Designing a nanobody against a plasmid activator protein

A site built mostly from loops, rich in proline and glycine, poses an awkward chemical problem: a binder must fit an uneven surface where nonpolar side chains lie beside exposed backbone. The target here was the plasmid replication, integration and excision activator from Actinomycetes, possibly just one domain of it. All structures and all judgments of binding were computed rather than measured.

Target sequence: MAIQGPIPVTYAMVFPHGCYVVGEVEPVKDFDASAGGRFVQARDKQTGELVWQVAVMDGDPTLKPAQKTVAVKILAPVQPVPPQPMPGLPFTPVEFDGVSITPYVNAAGRLAYSIKVREMHAPRQNAQPVQTASSKASAGRDAA

Starting nanobody: EVQLVESGGGLVQAGGSLRLSCVASGITLSTNAVAWYRQPPGNERDWVATILHDIIKYADSVKGRFTVSRDNAKNTLYLQMNSLEPEDTATYYCWDARFQIWGQGTLVTVSS

This is the structural model for those sequences.
Amino acid sequence: MAIQGPIPVTYAMVFPHGCYVVGEVEPVKDFDASAGGRFVQARDKQTGELVWQVAVMDGDPTLKPAQKTVAVKILAPVQPVPPQPMPGLPFTPVEFDGVSITPYVNAAGRLAYSIKVREMHAPRQNAQPVQTASSKASAGRDAA
Amino acid sequence: EVQLVESGGGLVQAGGSLRLSCVASGITLSTNAVAWYRQPPGNERDWVATILHDIIKYADSVKGRFTVSRDNAKNTLYLQMNSLEPEDTATYYCWDARFQIWGQGTLVTVSS
């Protein structure tokens, strides 16, 4: 078997407990092309698309502190914009589409994964309503 | 099936204290960012505080007076409110950011 390049996976395989943006989406620097003080954004070698990066915090409570925050690379022609969170919320919950991973051995000699995605969006709403702040008497109030 | 239920609201004099609880069922709070919001009468909901893992963040208006904690065994989020002011009068809501679910709210009234 010859696995070449990133391995396609699902979002749930990488973030089974969800994740939260904890920083800004920034362009990734191409260090070779940026010599001389000009910023040149990196492009993905396989797709040619611009590479962006965002730090996310994994929701998994069992992760060690060093594993809770991970960088996610986004391949997109324009800067991705995180979804709008609830007003004031300091952590932006997100989900990703088009997820792939590349395993590598990090500086500590341990297996790690580089994560690339194609899109970032808000989590889907699962339950509703919210509007049940007042007491409901009728059977039809489960709308939502 | 999935619910967040707040309790502990009531009438309290300025300078007093109150402890709110948010009990979750159908979801596990320890894996999620969970927040307290409040809605003053006639106004929009304002963010109060959020917990994710060991990280707790507070709105400037409540720093030093309010404390968030979580009891994972009881699947419960708490808000300890001290040195209450009349401006803290609001309906307080628990919100789970991962599943985007609100509780029903509990009313806190702070009298001068």
């Amino acid at each position: 078997m010859a696995i070449q390049g990133p391995i396609p996976v699902t979002y749930a395989m990488v973030f089974p407990h969800g994740c939260y943006v904890v920083g800004e989406v920034e362009p990734v620097k191409d260090f070779d092309a940026s010599a001389g003080g000009r910023f040149v954004q990196a492009r993905d070698k396989q797709t040619g698309e611009l590479v962006w990066q965002v730090a996310v915090m994994d929701g998994d409570p069992t992760l060690k502190p060093a594993q809770k925050t991970v960088a996610v690379k986004i391949l997109a022609p324009v800067q991705p914009v995180p979804p709008q969170p609830m007003p004031g919320l300091p952590f932006t919950p997100v989900e990703f589409d088009g997820v792939s991973i590349t395993p590598y051995v990090n500086a500590a000699g341990r297996l790690a994964y580089s994560i690339k995605v194609r899109e970032m969006h808000a989590p889907r709403q699962n339950a509703q309503p919210v509007q049940t702040a007042s007491s409901k008497a009728s059977a039809g109030r489960d709308a939502a | 099936e999935v619910q967040l239920v707040e309790s502990g609201g009531g009438l309290v004099q300025a300078g007093g204290s109150l402890r709110l609880s948010c009990v979750a069922s159908g979801i596990t709070l320890s894996t999620n960012a969970v927040a307290w919001y409040r809605q003053p009468p006639g106004n929009e909901r304002d963010w109060v505080a959020t917990i994710l893992h060991d990280i707790i963040k507070y709105a400037d208006s409540v720093k030093g007076r309010f404390t968030v904690s979580r009891d994972n065994a009881k699947n419960t989020l708490y808000l300890q409110m001290n040195s209450l002011e009349p401006e803290d009068t609001a309906t307080y809501y628990c919100w789970d950011a991962r599943f985007q679910i609100w509780g029903q709210g509990t009313l806190v009234t702070v009298s001068s």

Numbering runs sequentially along each chain, not by an antibody scheme. Residues belong to the binder unless marked as the target's. Each step mutated the template, the best design so far, and was compared with it.

In step 1, T31S, A33L and I101W together made predicted binding no different. In CDR1, S31 kept threonine's contacts with target H17 and P61, while L33 retained a backbone hydrogen bond to target Y20 and reached target L89 and F91. W101 in CDR3 spread over target A127, Q128 and P129. However, T50 lost target P90 and R98 lost its hydrogen bond to the target H17 backbone, perhaps cancelling the gains. The template stayed.

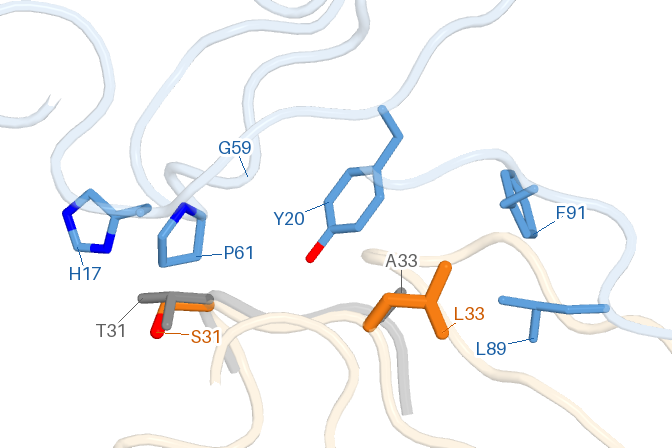
T31S and A33L near target H17, Y20, P61, L89 and F91, with old side chains gray, new ones orange and target residues blue. Throughout, dashed lines are the polar contacts of just the one model drawn; the text counts only contacts that most of the models share.

For step 2, consider S30R, T50L, R98K and F99Y, which greatly worsened predicted binding. No reliable pose emerged, so the new contacts were unknown. In the template, R98 had hydrogen-bonded to the backbone of target P16 and H17, an arrangement that lysine, lacking arginine's broad guanidinium group, might not reproduce. Any of the four could have been responsible.

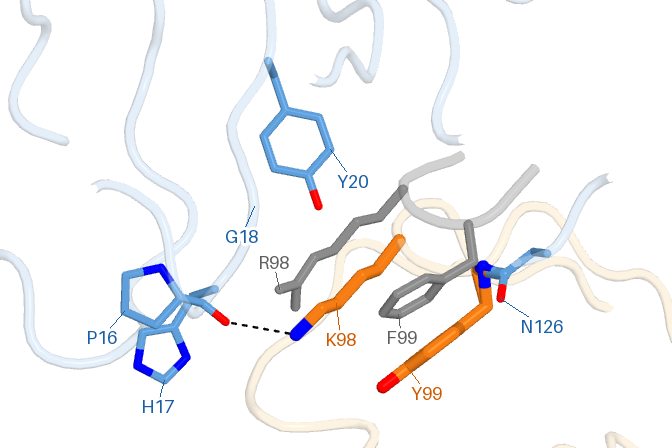
R98K and F99Y near target P16, H17, G18 and Y20.

In step 3, T31S and I101W appeared to improve modelled binding. S31 again lay against target H17 and P61, W101 covered target A127 through P129 where isoleucine had only grazed A127, and R98 gained target G18. This design became the template. It differed from step 1 only in keeping A33, so leucine there had been a liability in that setting.

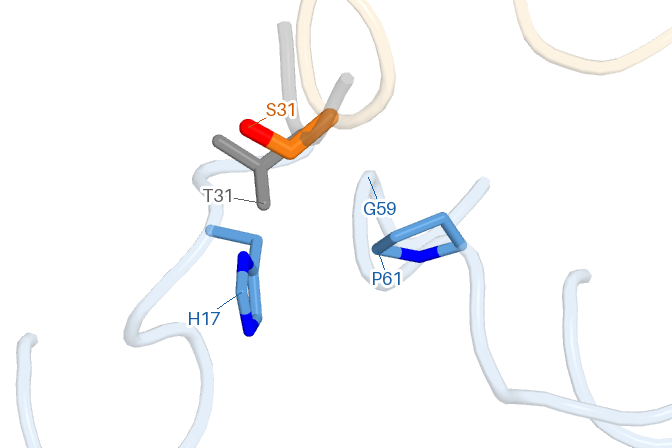
T31S beside target H17, G59 and P61.

Step 4 combined A33L, D54E and A97G, and the computed call was worse. L33 added contacts with target L89, F91 and P93, and E54 in CDR2 formed a salt bridge with target K68. G97 gave up alanine's faint contacts with target Y20 and L89. As in step 1, T50 lost target P90, suggesting that L33 sat uneasily with threonine at 50.

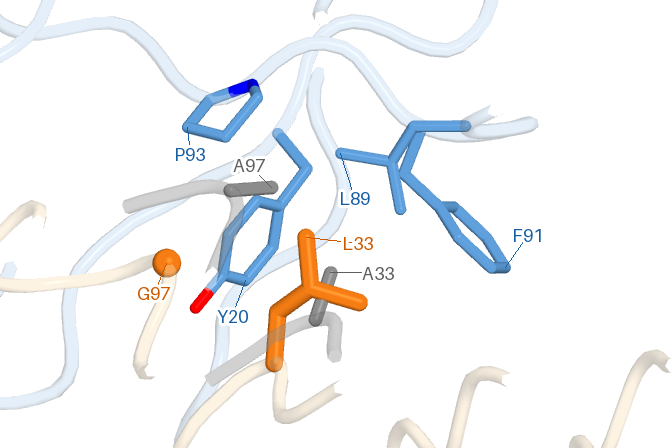
A33L and A97G near target Y20, L89, F91 and P93.

In step 5, T50M and A97G made predicted binding weaker. M50 in CDR2 touched the same target residues as threonine had, L89, P90 and F91, while G97 again withdrew from target Y20 and L89. Q100 and W101 gained contacts with target Q125, but framework W47 lost target P90. Removing alanine's methyl group may have left space unfilled.

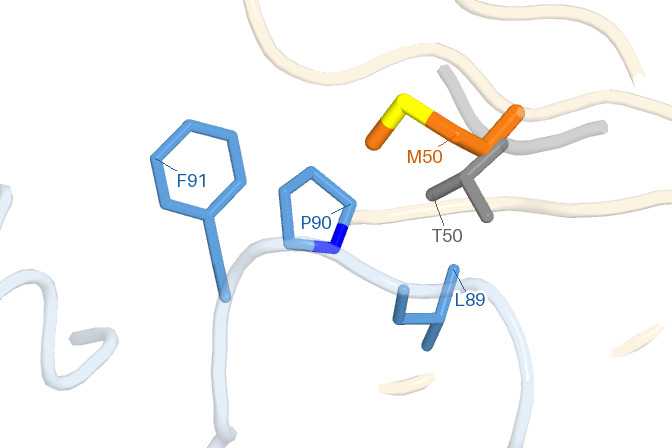
T50M against target L89, P90 and F91.

For step 6, consider S30Y, A35S, L52F and K57R, which worsened modelled binding. Y30 settled against target P61 and F52 added target G59, while S35 and R57 made much the same contacts as their predecessors. The pose shifted, however, and H53 lost target M57. The larger aromatic side chains may have pushed the binder out of place.

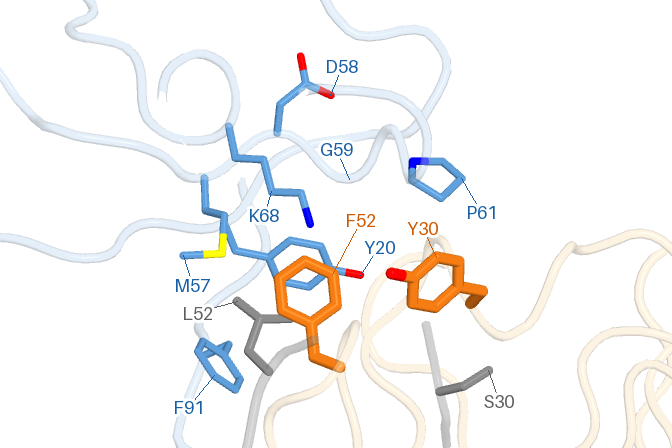
L52F and S30Y near target Y20, M57, G59, P61 and F91.

In step 7, A33L, T50M, A97G and Q100L appeared to improve predicted binding. L100 traded glutamine's hydrogen bond to target Q125 for packing against target P93 and P123, whose rings suit a nonpolar partner. L33 reached target L89, M50 held target L89 through F91, and G97 made only faint contacts. W47 gained target L89, and W95 gained target P93.

This became the template, although three of its mutations had featured in weaker designs. Adding A33L and Q100L had reversed the result of step 5, plausibly by completing a continuous nonpolar surface, but their separate shares were unknown.

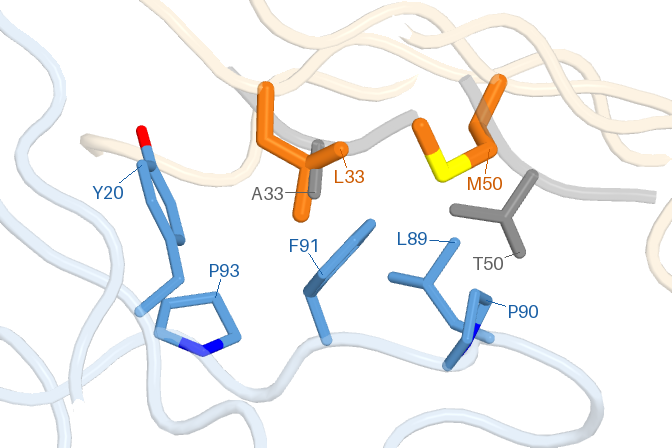
T50M and A33L near target Y20, L89, P90, F91 and P93.

Step 8 tried S30T, L52I, I55V and W101Y, and the computed call was no real difference. I52 preserved leucine's contacts with target Y20, M57 and F91. The shorter V55 kept target F91 but lost target M57, and L100 lost target P93. T30 and Y101 contributed little contact, and W101 had itself ceased to touch the target steadily. The template was retained.

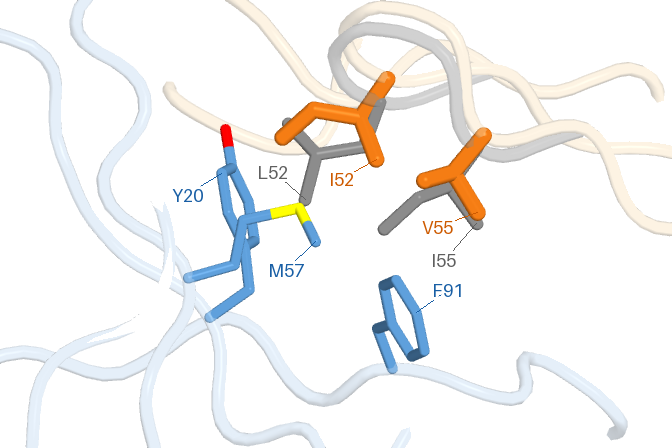
L52I and I55V near target Y20, M57 and F91, with the old binder laid onto the new pose.

In step 9, L29I, N32H and D54E made predicted binding stronger. Position 29 had no steady contact before or after, and H32 only brushed target Y20. Aspartate at 54 had hardly reached target K68, whereas glutamate, one methylene longer, formed a salt bridge with it. That was the likeliest source of the gain, though it was never tested alone and had not rescued step 4. All three were carried forward.

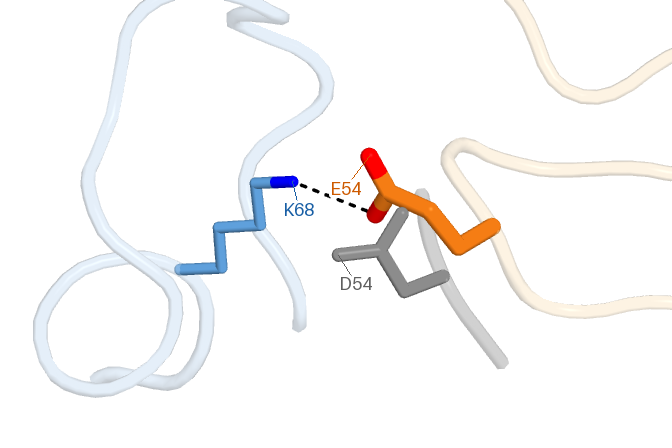
D54E beside target K68.

For step 10, consider L52S, G97H and L100F, which sharply worsened predicted binding. The complex could not be modelled with confidence. Serine removed much of the side chain that had packed against target Y20, M57 and F91, while the other two mutations added bulk near target P93 and P123. Lost packing and crowding were both plausible causes.

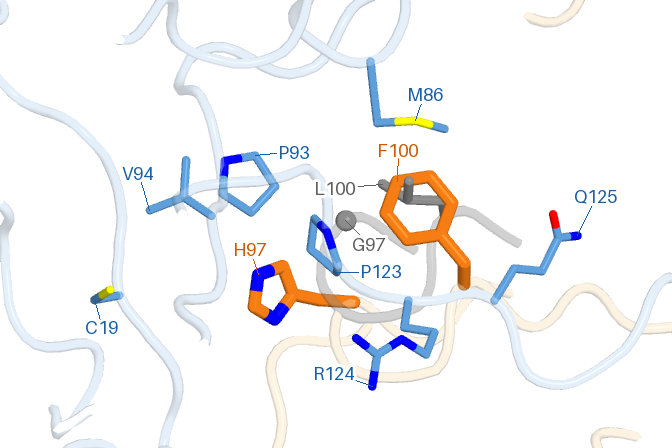
L100F and G97H near target M86, P93, P123 and Q125.

In step 11, L52D, H53W and K57G appeared to impair modelled binding severely, and no dependable pose was found. Aspartate put a charge where leucine had met nonpolar surface. Tryptophan replaced a histidine that had fitted against target M57, G59 and K68 and hydrogen-bonded to the target D58 backbone. Glycine removed the lysine chain that had rested on target P90 and F91.

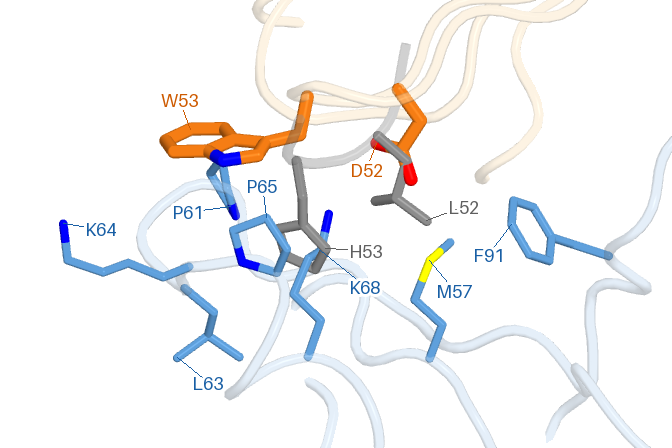
H53W and L52D near target M57, P61, K68 and F91.

Step 12 brought S31R, K57L and W101F, and the computed call was much worse. R31 still touched target H17 and P61, L57 kept target P90 but lost target F91, and F101 gained target Q125. H53 also picked up target P61. These modest contact changes did not explain so large a decline.

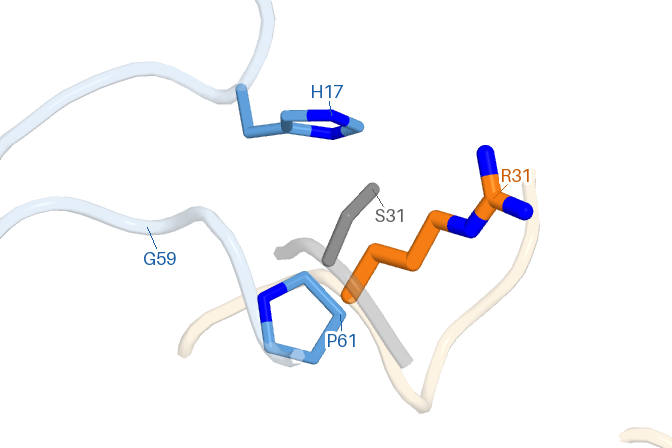
S31R beside target H17, G59 and P61.

In step 13, R98L and F99A made predicted binding far weaker. L98 kept target G18 but lost target H17 and the hydrogen bond to the target P16 backbone, which a leucine side chain cannot donate. A99 gave up only a slight contact with target Q125. Farther away, W47, L52 and K57 lost target P90, M57 and F91 respectively, suggesting that this part of CDR3 had steadied the whole interface.

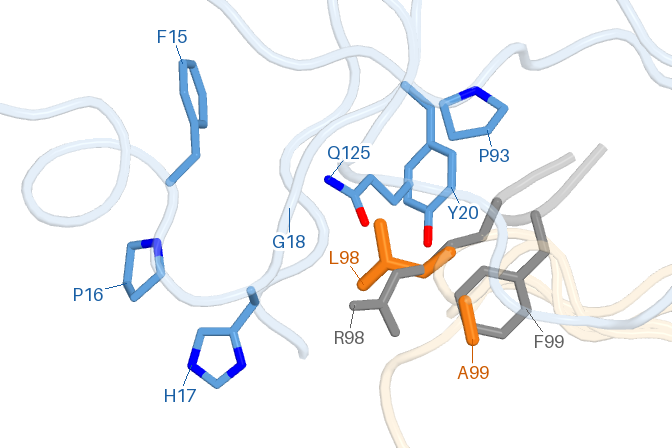
R98L and F99A near target P16, H17, G18 and Q125.

For step 14, consider S31Q, W95L and F99N, which greatly worsened modelled binding. Q31 gained a hydrogen bond to target H17, and N99 remained marginal. L95 held target M86 but not target L89 or P93, which tryptophan had spanned. The pose moved, and despite some new contacts, L33, Y37 and W47 lost target L89, M86 and P90 respectively. The large indole ring had probably supported the packing around it.

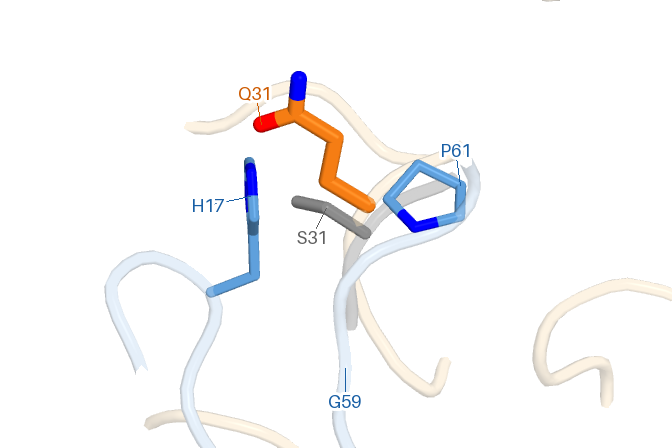
S31Q beside target H17, G59 and P61.

In step 15, M50E, R98K and L100M appeared to impair predicted binding drastically, leaving no trustworthy pose. Glutamate introduced a charge where methionine had covered target L89, P90 and F91, and M100 replaced the leucine against target P93 and P123. R98K had also featured in the collapse of step 2, which cast suspicion on it without isolating it.

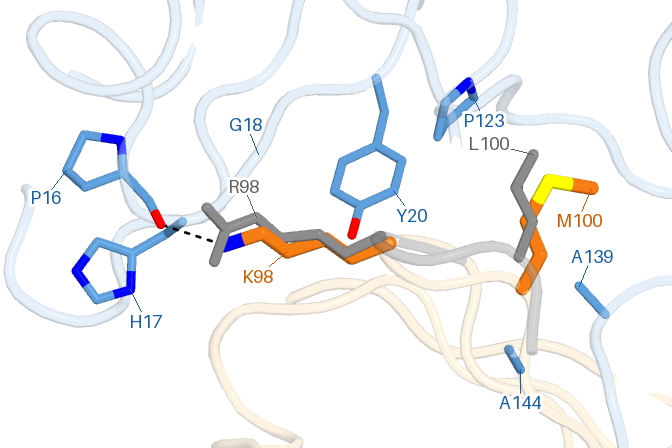
R98K and L100M near target P16, H17, G18 and P123.

Step 16 paired T28N with I56E, and the computed call was essentially no difference. Neither position touched the target steadily before or after, which probably explained why even a new charge was tolerated. The template stayed.

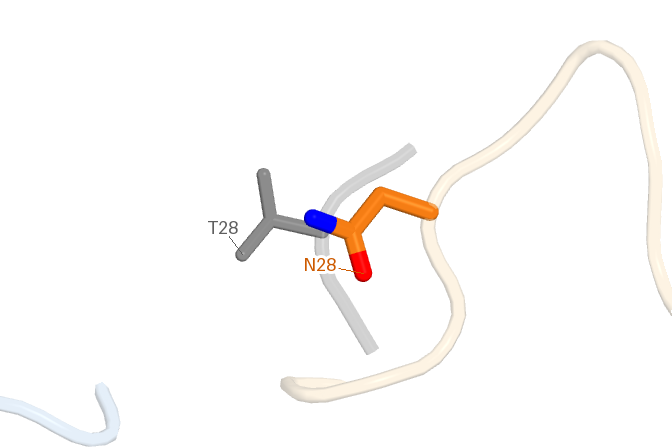
T28N, with no target residue close enough to be drawn.

In step 17, L33I, L52I, L100Y and W101P made predicted binding much weaker, with no convincing pose. All three leucines had packed against the target. L52I had been tolerated in step 8, so suspicion fell more on altered branching at 33 beside target Y20, a bulky ring at 100, or proline constraining the CDR3 backbone.

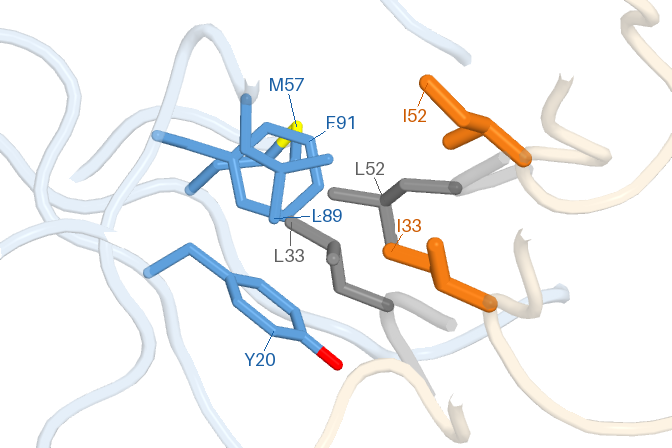
L33I and L52I near target Y20, M57, L89 and F91.

The best design was the template from step 9, predicted to bind far better than the start and with a confidently modelled interface. It carried L29I, T31S, N32H, A33L, T50M, D54E, A97G, Q100L and I101W.

Best design: EVQLVESGGGLVQAGGSLRLSCVASGITISSHLVAWYRQPPGNERDWVAMILHEIIKYADSVKGRFTVSRDNAKNTLYLQMNSLEPEDTATYYCWDGRFLWWGQGTLVTVSS

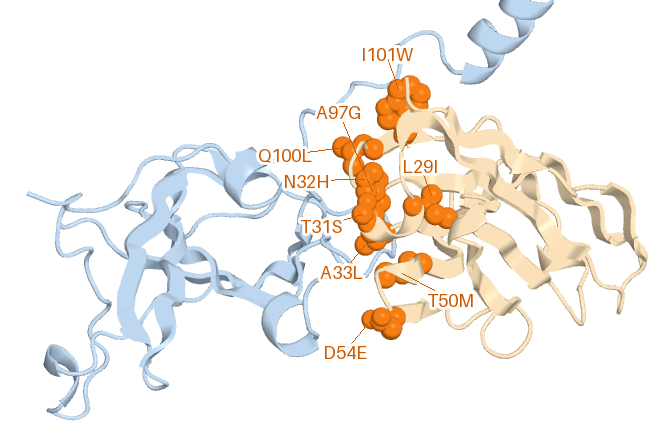
The whole final complex, with the target pale blue, the binder pale orange and side chains that differ from the start as orange spheres.

For this target, the predictions favored a close-fitting nonpolar core. L33, M50, W47 and W95 gathered around target L89, Y37 and W102 met target M86, and L100 lay against target P93 and P123, with L33, M50 and L100 succeeding as a set alongside G97. Target Y20, M57 and F91 suited a medium aliphatic side chain at 52, supported by I55, while the long chain of K57 covered target P90 and F91.

Around that core, they favored a small residue at 31, arginine at 98 and histidine at 53 to bond with the target backbone, and glutamate at 54 to reach target K68. The changes to avoid, each seen only in combination, were acidic residues at 50 or 52, shrinking 52 or 95, aromatic bulk at 52, 97 or 100, and replacing R98 or F99. Extra contacts alone did not ensure better predicted binding, particularly when neighboring packing was lost.